Mutating a Helical Minibinder Against a Tetracyclin Repressor-like Protein

The target was a tetracyclin repressor-like C-terminal domain-containing protein. Its binding site centred on a helix offering a mix of nonpolar and polar side chains, bordered by strand and loop residues. The binder was a helical miniprotein of 79 residues. All structures and outcomes described here were computed, and none was tested by experiment.

Target sequence: MTRTPPPGATAPGDTTGWMDRDNATHRWLHQNGPHVQPDPRLRLERLRKNLIRAAMEGPGRTRTLRVILYTLTTSQGDPETDFTRLRAYAQDAFQIKREIHDTASRPDRAPAPQHRNGWLAARLLMRQGAADGVIAISRHVISPDDALYERELLWIGDHFAFIDLIIPESR

Starting binder sequence: HLSEDIEDLIDELVDERLEFSENVDDSDDEGQSALADIFDLMEAVLDNPDDEDADEELESIFEMIRELKEELEKEKEEQ

This is the structural model for those sequences.
């Protein structure tokens, strides 16, 4: 198992997994289309990881970072399954401040983050400084829409907090 | 000046607002507006961390939530 790259540490193409989107940028330079930004999934993954790095390496940091475990389930789903996975992910690296979930009435689509009272509570705790970040299984728990997801990521970064994902955006 | 008591009160208000939200239908425009107003008031307290009246402001929000929960319960019983 340790011979296999751990999730999120190295992508196919090794350390250049998110750089595969930078390689897509090189291909973009040879296309005749208008100038296109790099792949948004790689850009968002890079932005998110930079926020985590800033929190981990900040000056004077001597305490374990405090996190919220967040999930979104259907009314038929059991959030405990997600929290078991999130706890296992967080237990050696973070102090768990709170477990928060939202319930979606429709299994095939998540409500927008601004319409989820649990997500808003997580944001308030990060704004207050009571939590340093939030952990979710994937970006889709927050939003499958790139613009909405980026808005939340930037908002959290503006409050000196981070998002961590078990499954990174490039997957 | 956020003391431990203020942080505890904010934590309690987060829980109280979440509990209230579970009783407000998505289609209840008045209830959803009240949730948004409560959130805005909580953010306003956090915007002024040096406010000597922060505990009184948070307690007022707590009472607001309590009153709204009582009104919702009365409306459900009258249905």
């Amino acid at each position: 198992m340790t011979r296999t790259p751990p999730p999120g540490a190295t992508a196919p193409g090794d350390t250049t997994g998110w750089m595969d989107r930078d390689n897509a940028t090189h291909r973009w330079l040879h296309q005749n289309g208008p100038h296109v930004q790099p792949d948004p999934r790689l850009r968002l993954e890079r932005l998110r990881k930079n926020l985590i790095r800033a929190a981990m390496e900040g000056p004077g940091r001597t305490r374990t970072l405090r996190v919220i475990l967040y999930t979104l389930t259907t009314s038929q789903g059991d959030p405990e399954t997600d929290f078991t996975r999130l706890r296992a992910y967080a237990q050696d690296a973070f102090q768990i401040k709170r477990e928060i979930h939202d319930t979606a009435s429709r299994p095939d689509r998540a409500p927008a983050p601004q319409h989820r009272n649990g997500w808003l509570a997580a944001r308030l705790l990060m704004r207050q400084g009571a939590a340093d970040g939030v952990i979710a299984i994937s970006r889709h728990v927050i939003s499958p829409d790139d613009a909405l997801y980026e808005r939340e990521l930037l908002w959290i970064g503006d409050h000196f907090a981070f998002i961590d994902l078990i499954i990174p955006e490039s997957r | 000046h956020l003391s431990e008591d203020i942080e505890d009160l904010i934590d309690e208000l987060v829980d109280e607002r979440l509990e209230f939200s579970e009783n407000v239908d998505d289609s209840d425009d008045e209830g959803q507006s009240a949730l948004a107003d409560i959130f805005d008031l909580m953010e306003a307290v956090l915007d002024n961390p040096d406010d000597e009246d922060a505990d009184e402001e948070l307690e007022s929000i707590f009472e607001m939530i309590r009153e709204l929960k009582e009104e919702l319960e009365k409306e459900k019983e009258e249905q």

At the start, the binder's first helix laid Ile10 against target Gln128 and brought Val14, Leu18 and Ser21 to the stretch around target Ala121 and Asn117. Binder Arg17 hydrogen-bonded to Asn117, while Asp11 and Asp15 formed salt bridges with the target's Lys97 and Arg98 region. From the second helix, Phe39, Met42 and Leu46 gathered around target Leu124, and Glu43 and Asp47 paired with target Arg127. Each step mutated the working design, the best one so far, and was compared with it.

The first step, L35K/E43T/L46A, made the modelled interface deteriorate. In the binder's second helix, Leu35 had grazed target Asn117, Glu43 had paired with Arg127, and Leu46 had rested on Leu124 and Gln128. The variant could not be placed reliably on the target. Losing both an acid and a nonpolar contact was a plausible cause, but the three effects could not be separated.

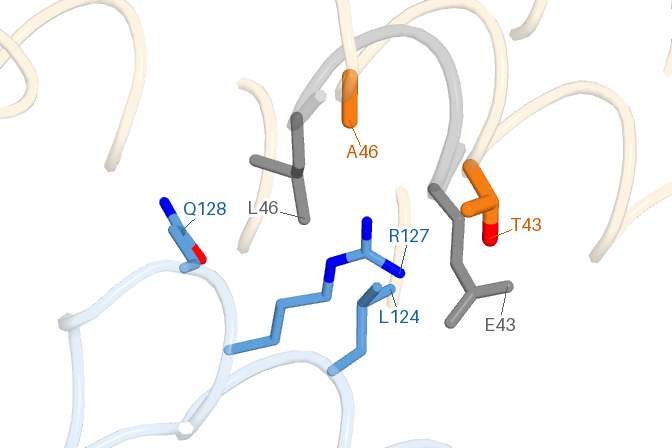
L46A and E43T, with the variant overlaid on the earlier pose, near target Leu124, Arg127 and Gln128, showing old side chains in gray, new ones in orange and target residues in blue. Each close-up shows one of several predicted models, with close polar atoms joined by dashes; a bond that most other predictions lack is treated as absent in the text.

With F39H, the modelled interface improved. Histidine lay against target Leu120 and Leu124, as phenylalanine had, keeping a flat ring there in a smaller, more polar form. Elsewhere, binder Arg17 gained packing against target Asn117 and a hydrogen bond to its backbone, and binder Gln32 also bonded to Asn117, while Val14 lost touch with Ala121. The benefit may therefore have come from a small shift in how the binder sat. His39 entered the working design.

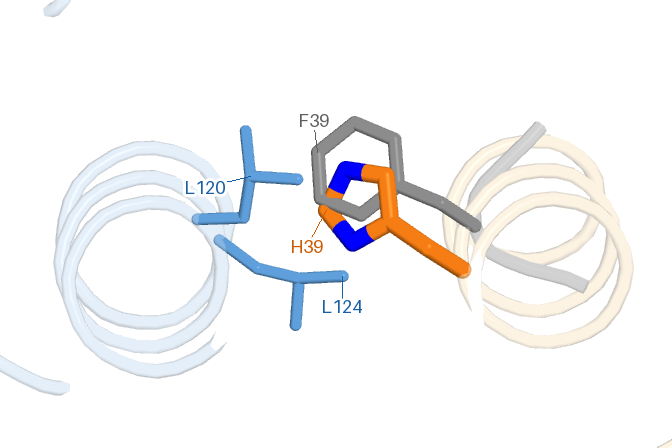
F39H beside target Leu120 and Leu124.

H39V followed, and the modelled interface deteriorated sharply. Where histidine had covered target Leu120 and Leu124, valine left the binder with no dependable binding position. Since both rings had served here, nonpolar character alone was evidently not enough. A short, branched side chain probably could not span the two leucines, and valine is also less suited to a helix.

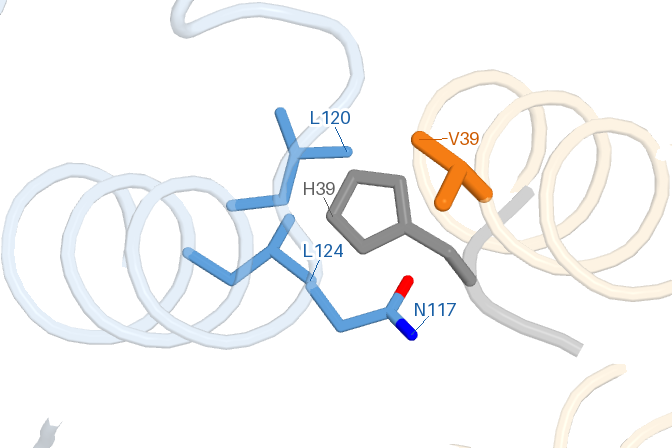
H39V with target Asn117, Leu120 and Leu124.

A large deterioration of the modelled interface came with V14S. In the working design, this valine on the first helix touched target Leu125, and with serine the placement of the whole binder became uncertain. A small hydroxyl-bearing residue covers a leucine poorly and is costly to bury without a partner, which suggested that the position needed nonpolar surface.

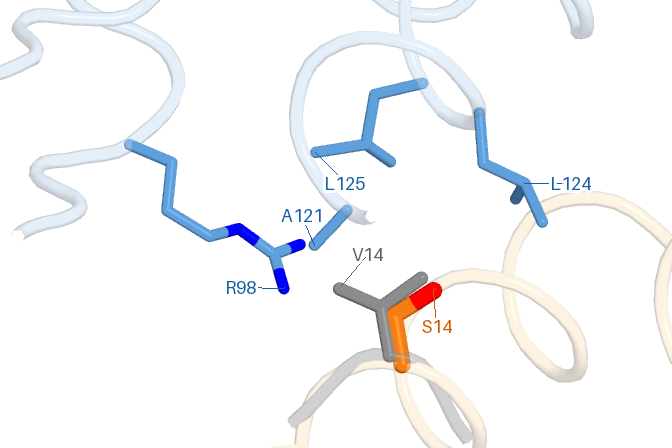
V14S, overlaid on the earlier pose, among target Arg98, Ala121, Leu124 and Leu125.

Under I10S, the modelled interface deteriorated markedly. Ile10, one helical turn from Val14, had leaned on target Gln128, and the serine variant had no well-defined complex. Glutamine has a polar tip, but its methylene groups offer a surface for packing, and serine was probably too short to reach them.

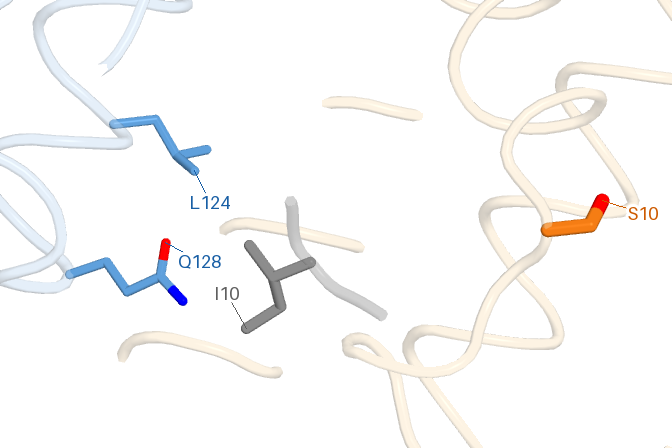
I10S, overlaid on the earlier pose, near target Leu124 and Gln128.

The combination D26E/Q32R/H39V caused the modelled interface to deteriorate severely. Asp26, in a binder loop, had hydrogen-bonded to target Ser105, Gln32 had done so to Asn117, and His39 had covered the two leucines. No trustworthy arrangement emerged for the variant. Because H39V had been very damaging by itself, this step said little about its two companions.

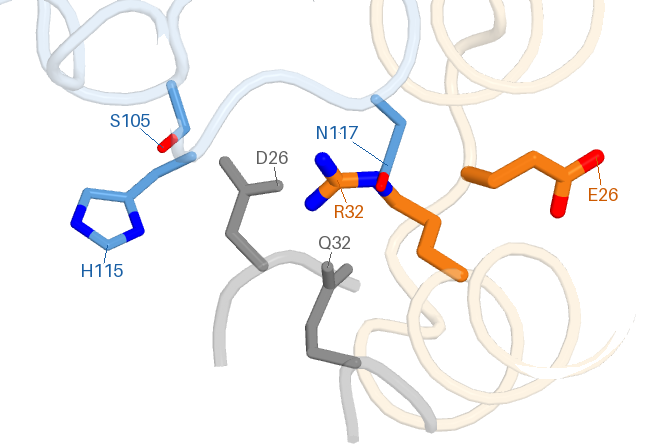
Q32R and D26E, overlaid on the earlier pose, with target Ser105, His115 and Asn117.

Next came S21T/D26A/D47E, and the modelled interface deteriorated greatly, leaving the binder's position unresolved. Threonine added a branch where Ser21 had met target Asn117, and alanine removed the group that had bonded to Ser105. Glutamate kept the charge with which Asp47 had engaged Arg127, but on a longer arm. Any of these might have contributed.

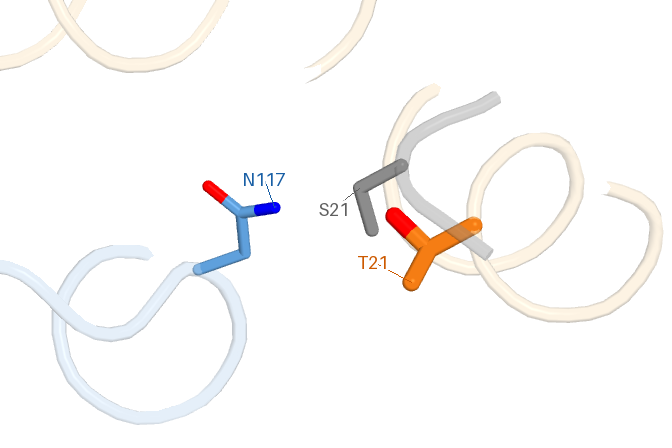
S21T next to target Asn117.

V14Y/S21H/M42K produced a steep deterioration in the modelled interface. Binder Val14, Ser21 and Met42 had contacted target Leu125, Asn117 and Leu124, respectively, and the variant did not dock convincingly. Two rings may have crowded the first helix's contact face, while lysine brought a charge to a leucine contact. Neither explanation was tested separately, and the working design still differed from the start only by F39H.

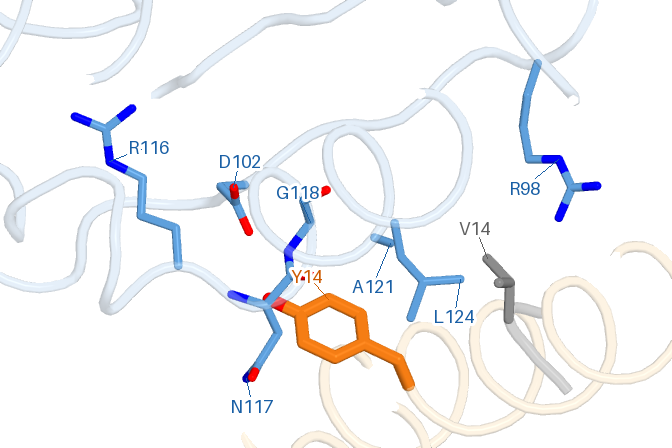
V14Y, overlaid on the earlier pose, amid target Arg98, Asp102, Arg116, Asn117, Gly118, Ala121 and Leu124.

After D11E, the modelled interface improved greatly. In the working design, Asp11 on the first helix had a salt bridge only to target Lys97. Glutamate reached both Lys97 and Arg98 and also packed against Ala130. With the charge unchanged, the extra methylene group probably supplied the reach to serve both basic residues, and glutamate's greater preference for helices may have helped. Glu11 was carried forward.

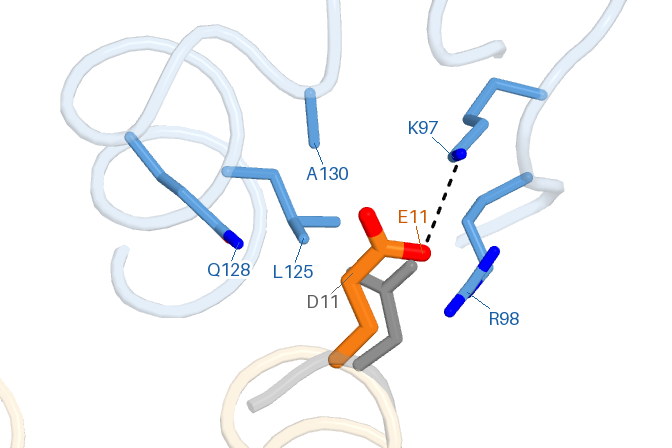
D11E with target Lys97, Arg98, Leu125, Gln128 and Ala130.

The substitution M42L led the modelled interface to deteriorate substantially. Leucine touched target Leu124 just as methionine had, and binder Val14 even gained a contact with that residue. The contacts did not explain the result, although methionine's flexible, unbranched chain may simply have fitted the space better.

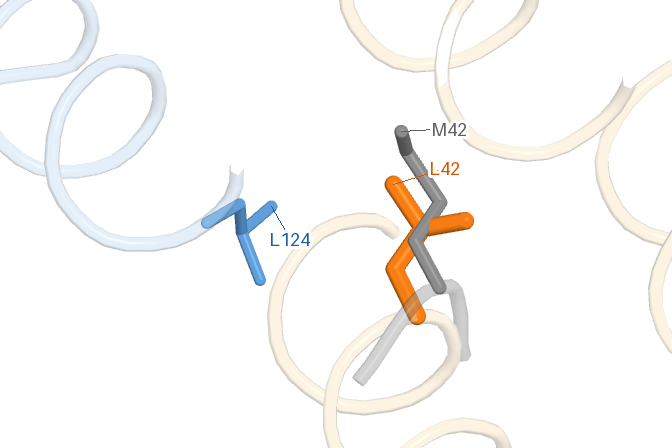
M42L against target Leu124.

The opposite exchange on the first helix, L18M, made the modelled interface deteriorate strongly. Leu18 had bridged target Ile100, on a strand, and Ala121, on the helix. Methionine kept Ala121 but traded Ile100 for Asn117 and Gly118. The lost nonpolar contact with the strand was probably worth more than those gained along the helix.

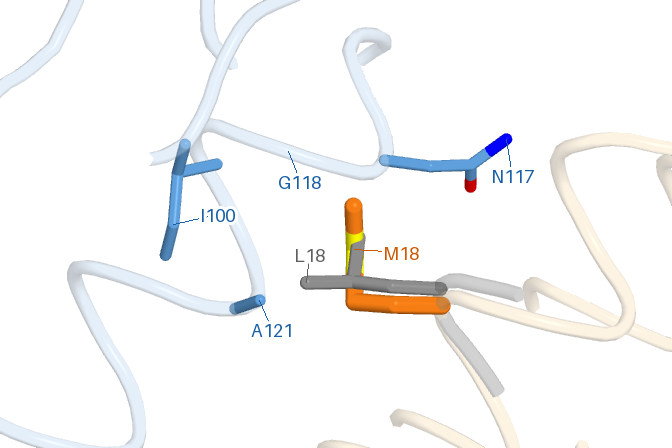
L18M among target Ile100, Asn117, Gly118 and Ala121.

E22N left the modelled interface essentially unchanged. Neither glutamate nor asparagine at this first-helix position made a lasting contact with the target, which was consistent with the charge mattering little there. The working design kept Glu22.

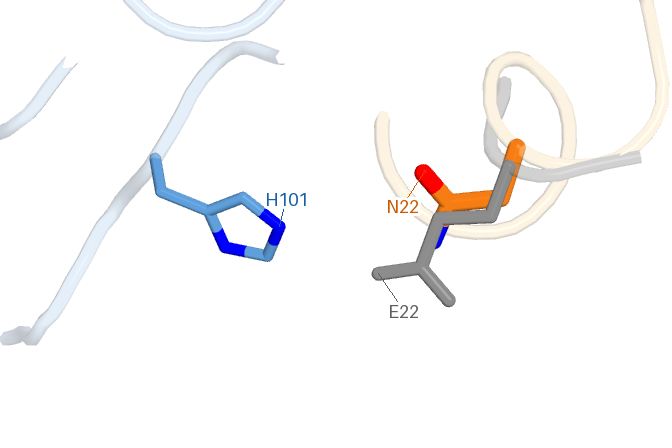
E22N near target His101.

When I10F/D26E/A36K was introduced, the modelled interface improved. Whereas Ile10 had touched only target Gln128, phenylalanine extended to Leu124 as well. Glu26 gave up the hydrogen bond to Ser105 and merely brushed Thr103, Ala104 and Ser105, and position 36 in the second helix stayed clear of the target before and after. Binder Val14 gained contact with Leu124 as Leu46 lost it, and Arg17 lost its packing and backbone hydrogen bond with Asn117. Broader coverage by the ring was a reasonable explanation, and agreed with the result for serine, but Phe10 was never tested alone. All three mutations joined the working design.

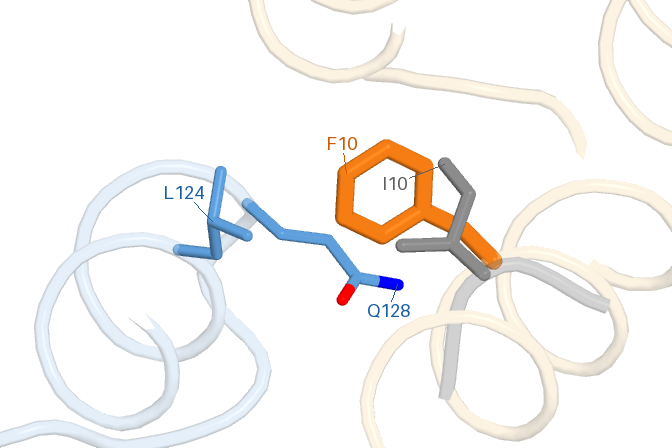
I10F beside target Leu124 and Gln128.

With S21Q, the modelled interface deteriorated. Glutamine rested against target Asn117 as serine had, and binder Arg17 regained its hydrogen bond to the Asn117 backbone, so the contacts offered no clear cause. The position may have preferred a small residue, an idea compatible with the threonine and histidine variants, though those had carried other mutations.

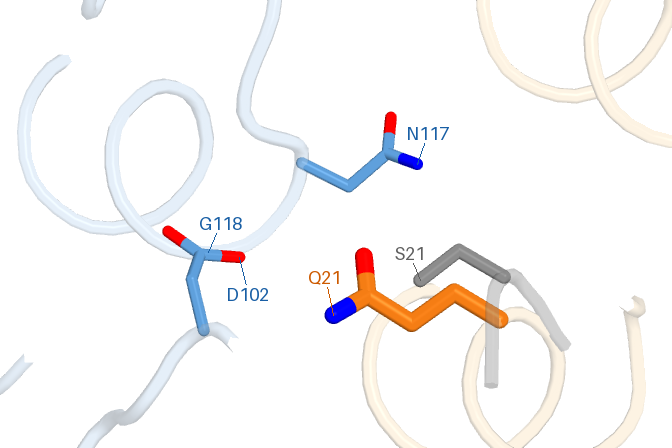
S21Q with target Asp102, Asn117 and Gly118.

L18I/D47A/E56I resulted in a pronounced deterioration of the modelled interface, and no credible complex was obtained. Isoleucine moved the branch point of the side chain that had spanned target Ile100 and Ala121, and alanine removed an acid that had paired with Arg127. Glu56, in the third helix, had made no persistent target contact. The first two mutations were the likelier causes, but none was isolated.

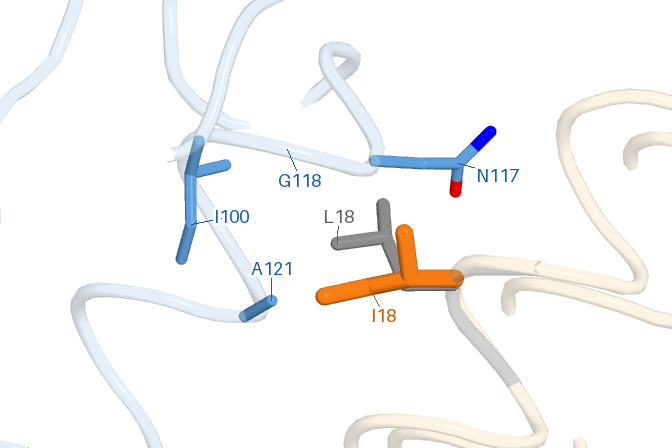
L18I, overlaid on the earlier pose, near target Ile100, Asn117, Gly118 and Ala121.

The best design overall carried I10F/D11E/D26E/A36K/F39H. Its modelled interface was greatly improved over the start and was predicted with confidence.

Final binder sequence: HLSEDIEDLFEELVDERLEFSENVDESDDEGQSALKDIHDLMEAVLDNPDDEDADEELESIFEMIRELKEELEKEKEEQ

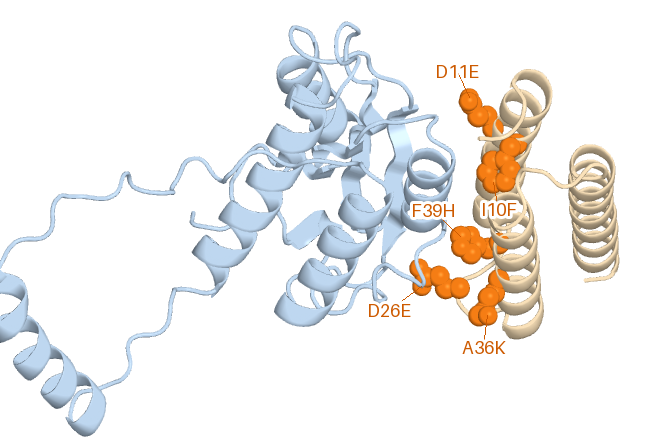
The whole final complex, with the target in pale blue, the binder in pale orange and side chains that differ from the start as orange spheres.

The predictions favored a binder that covered the target's nonpolar patch with closely fitted side chains from two helices. On the first, position 10 suited a large nonpolar residue against Leu124 and Gln128, position 14 a valine against Ala121, Leu124 and Leu125, and position 18 a leucine reaching Ile100 and Ala121. On the second, position 39 suited a ring over Leu120 and Leu124, histidine more than phenylalanine, and position 42 suited methionine against Leu124.

Around that patch, the predictions favored acids facing the target's basic residues, most clearly a glutamate at position 11 that reached Lys97 and Arg98. The best design also kept Asp15 opposite Arg98, Glu43 and Asp47 opposite Arg127, Leu46 against Arg127 and Gln128, and Arg17 and a small Ser21 at Asn117, although of these only Ser21 was mutated alone. The changes to avoid, by these predictions, were serine at 10 or 14, valine at 39, glutamine at 21, and the seemingly conservative exchanges between leucine and methionine at 18 and 42.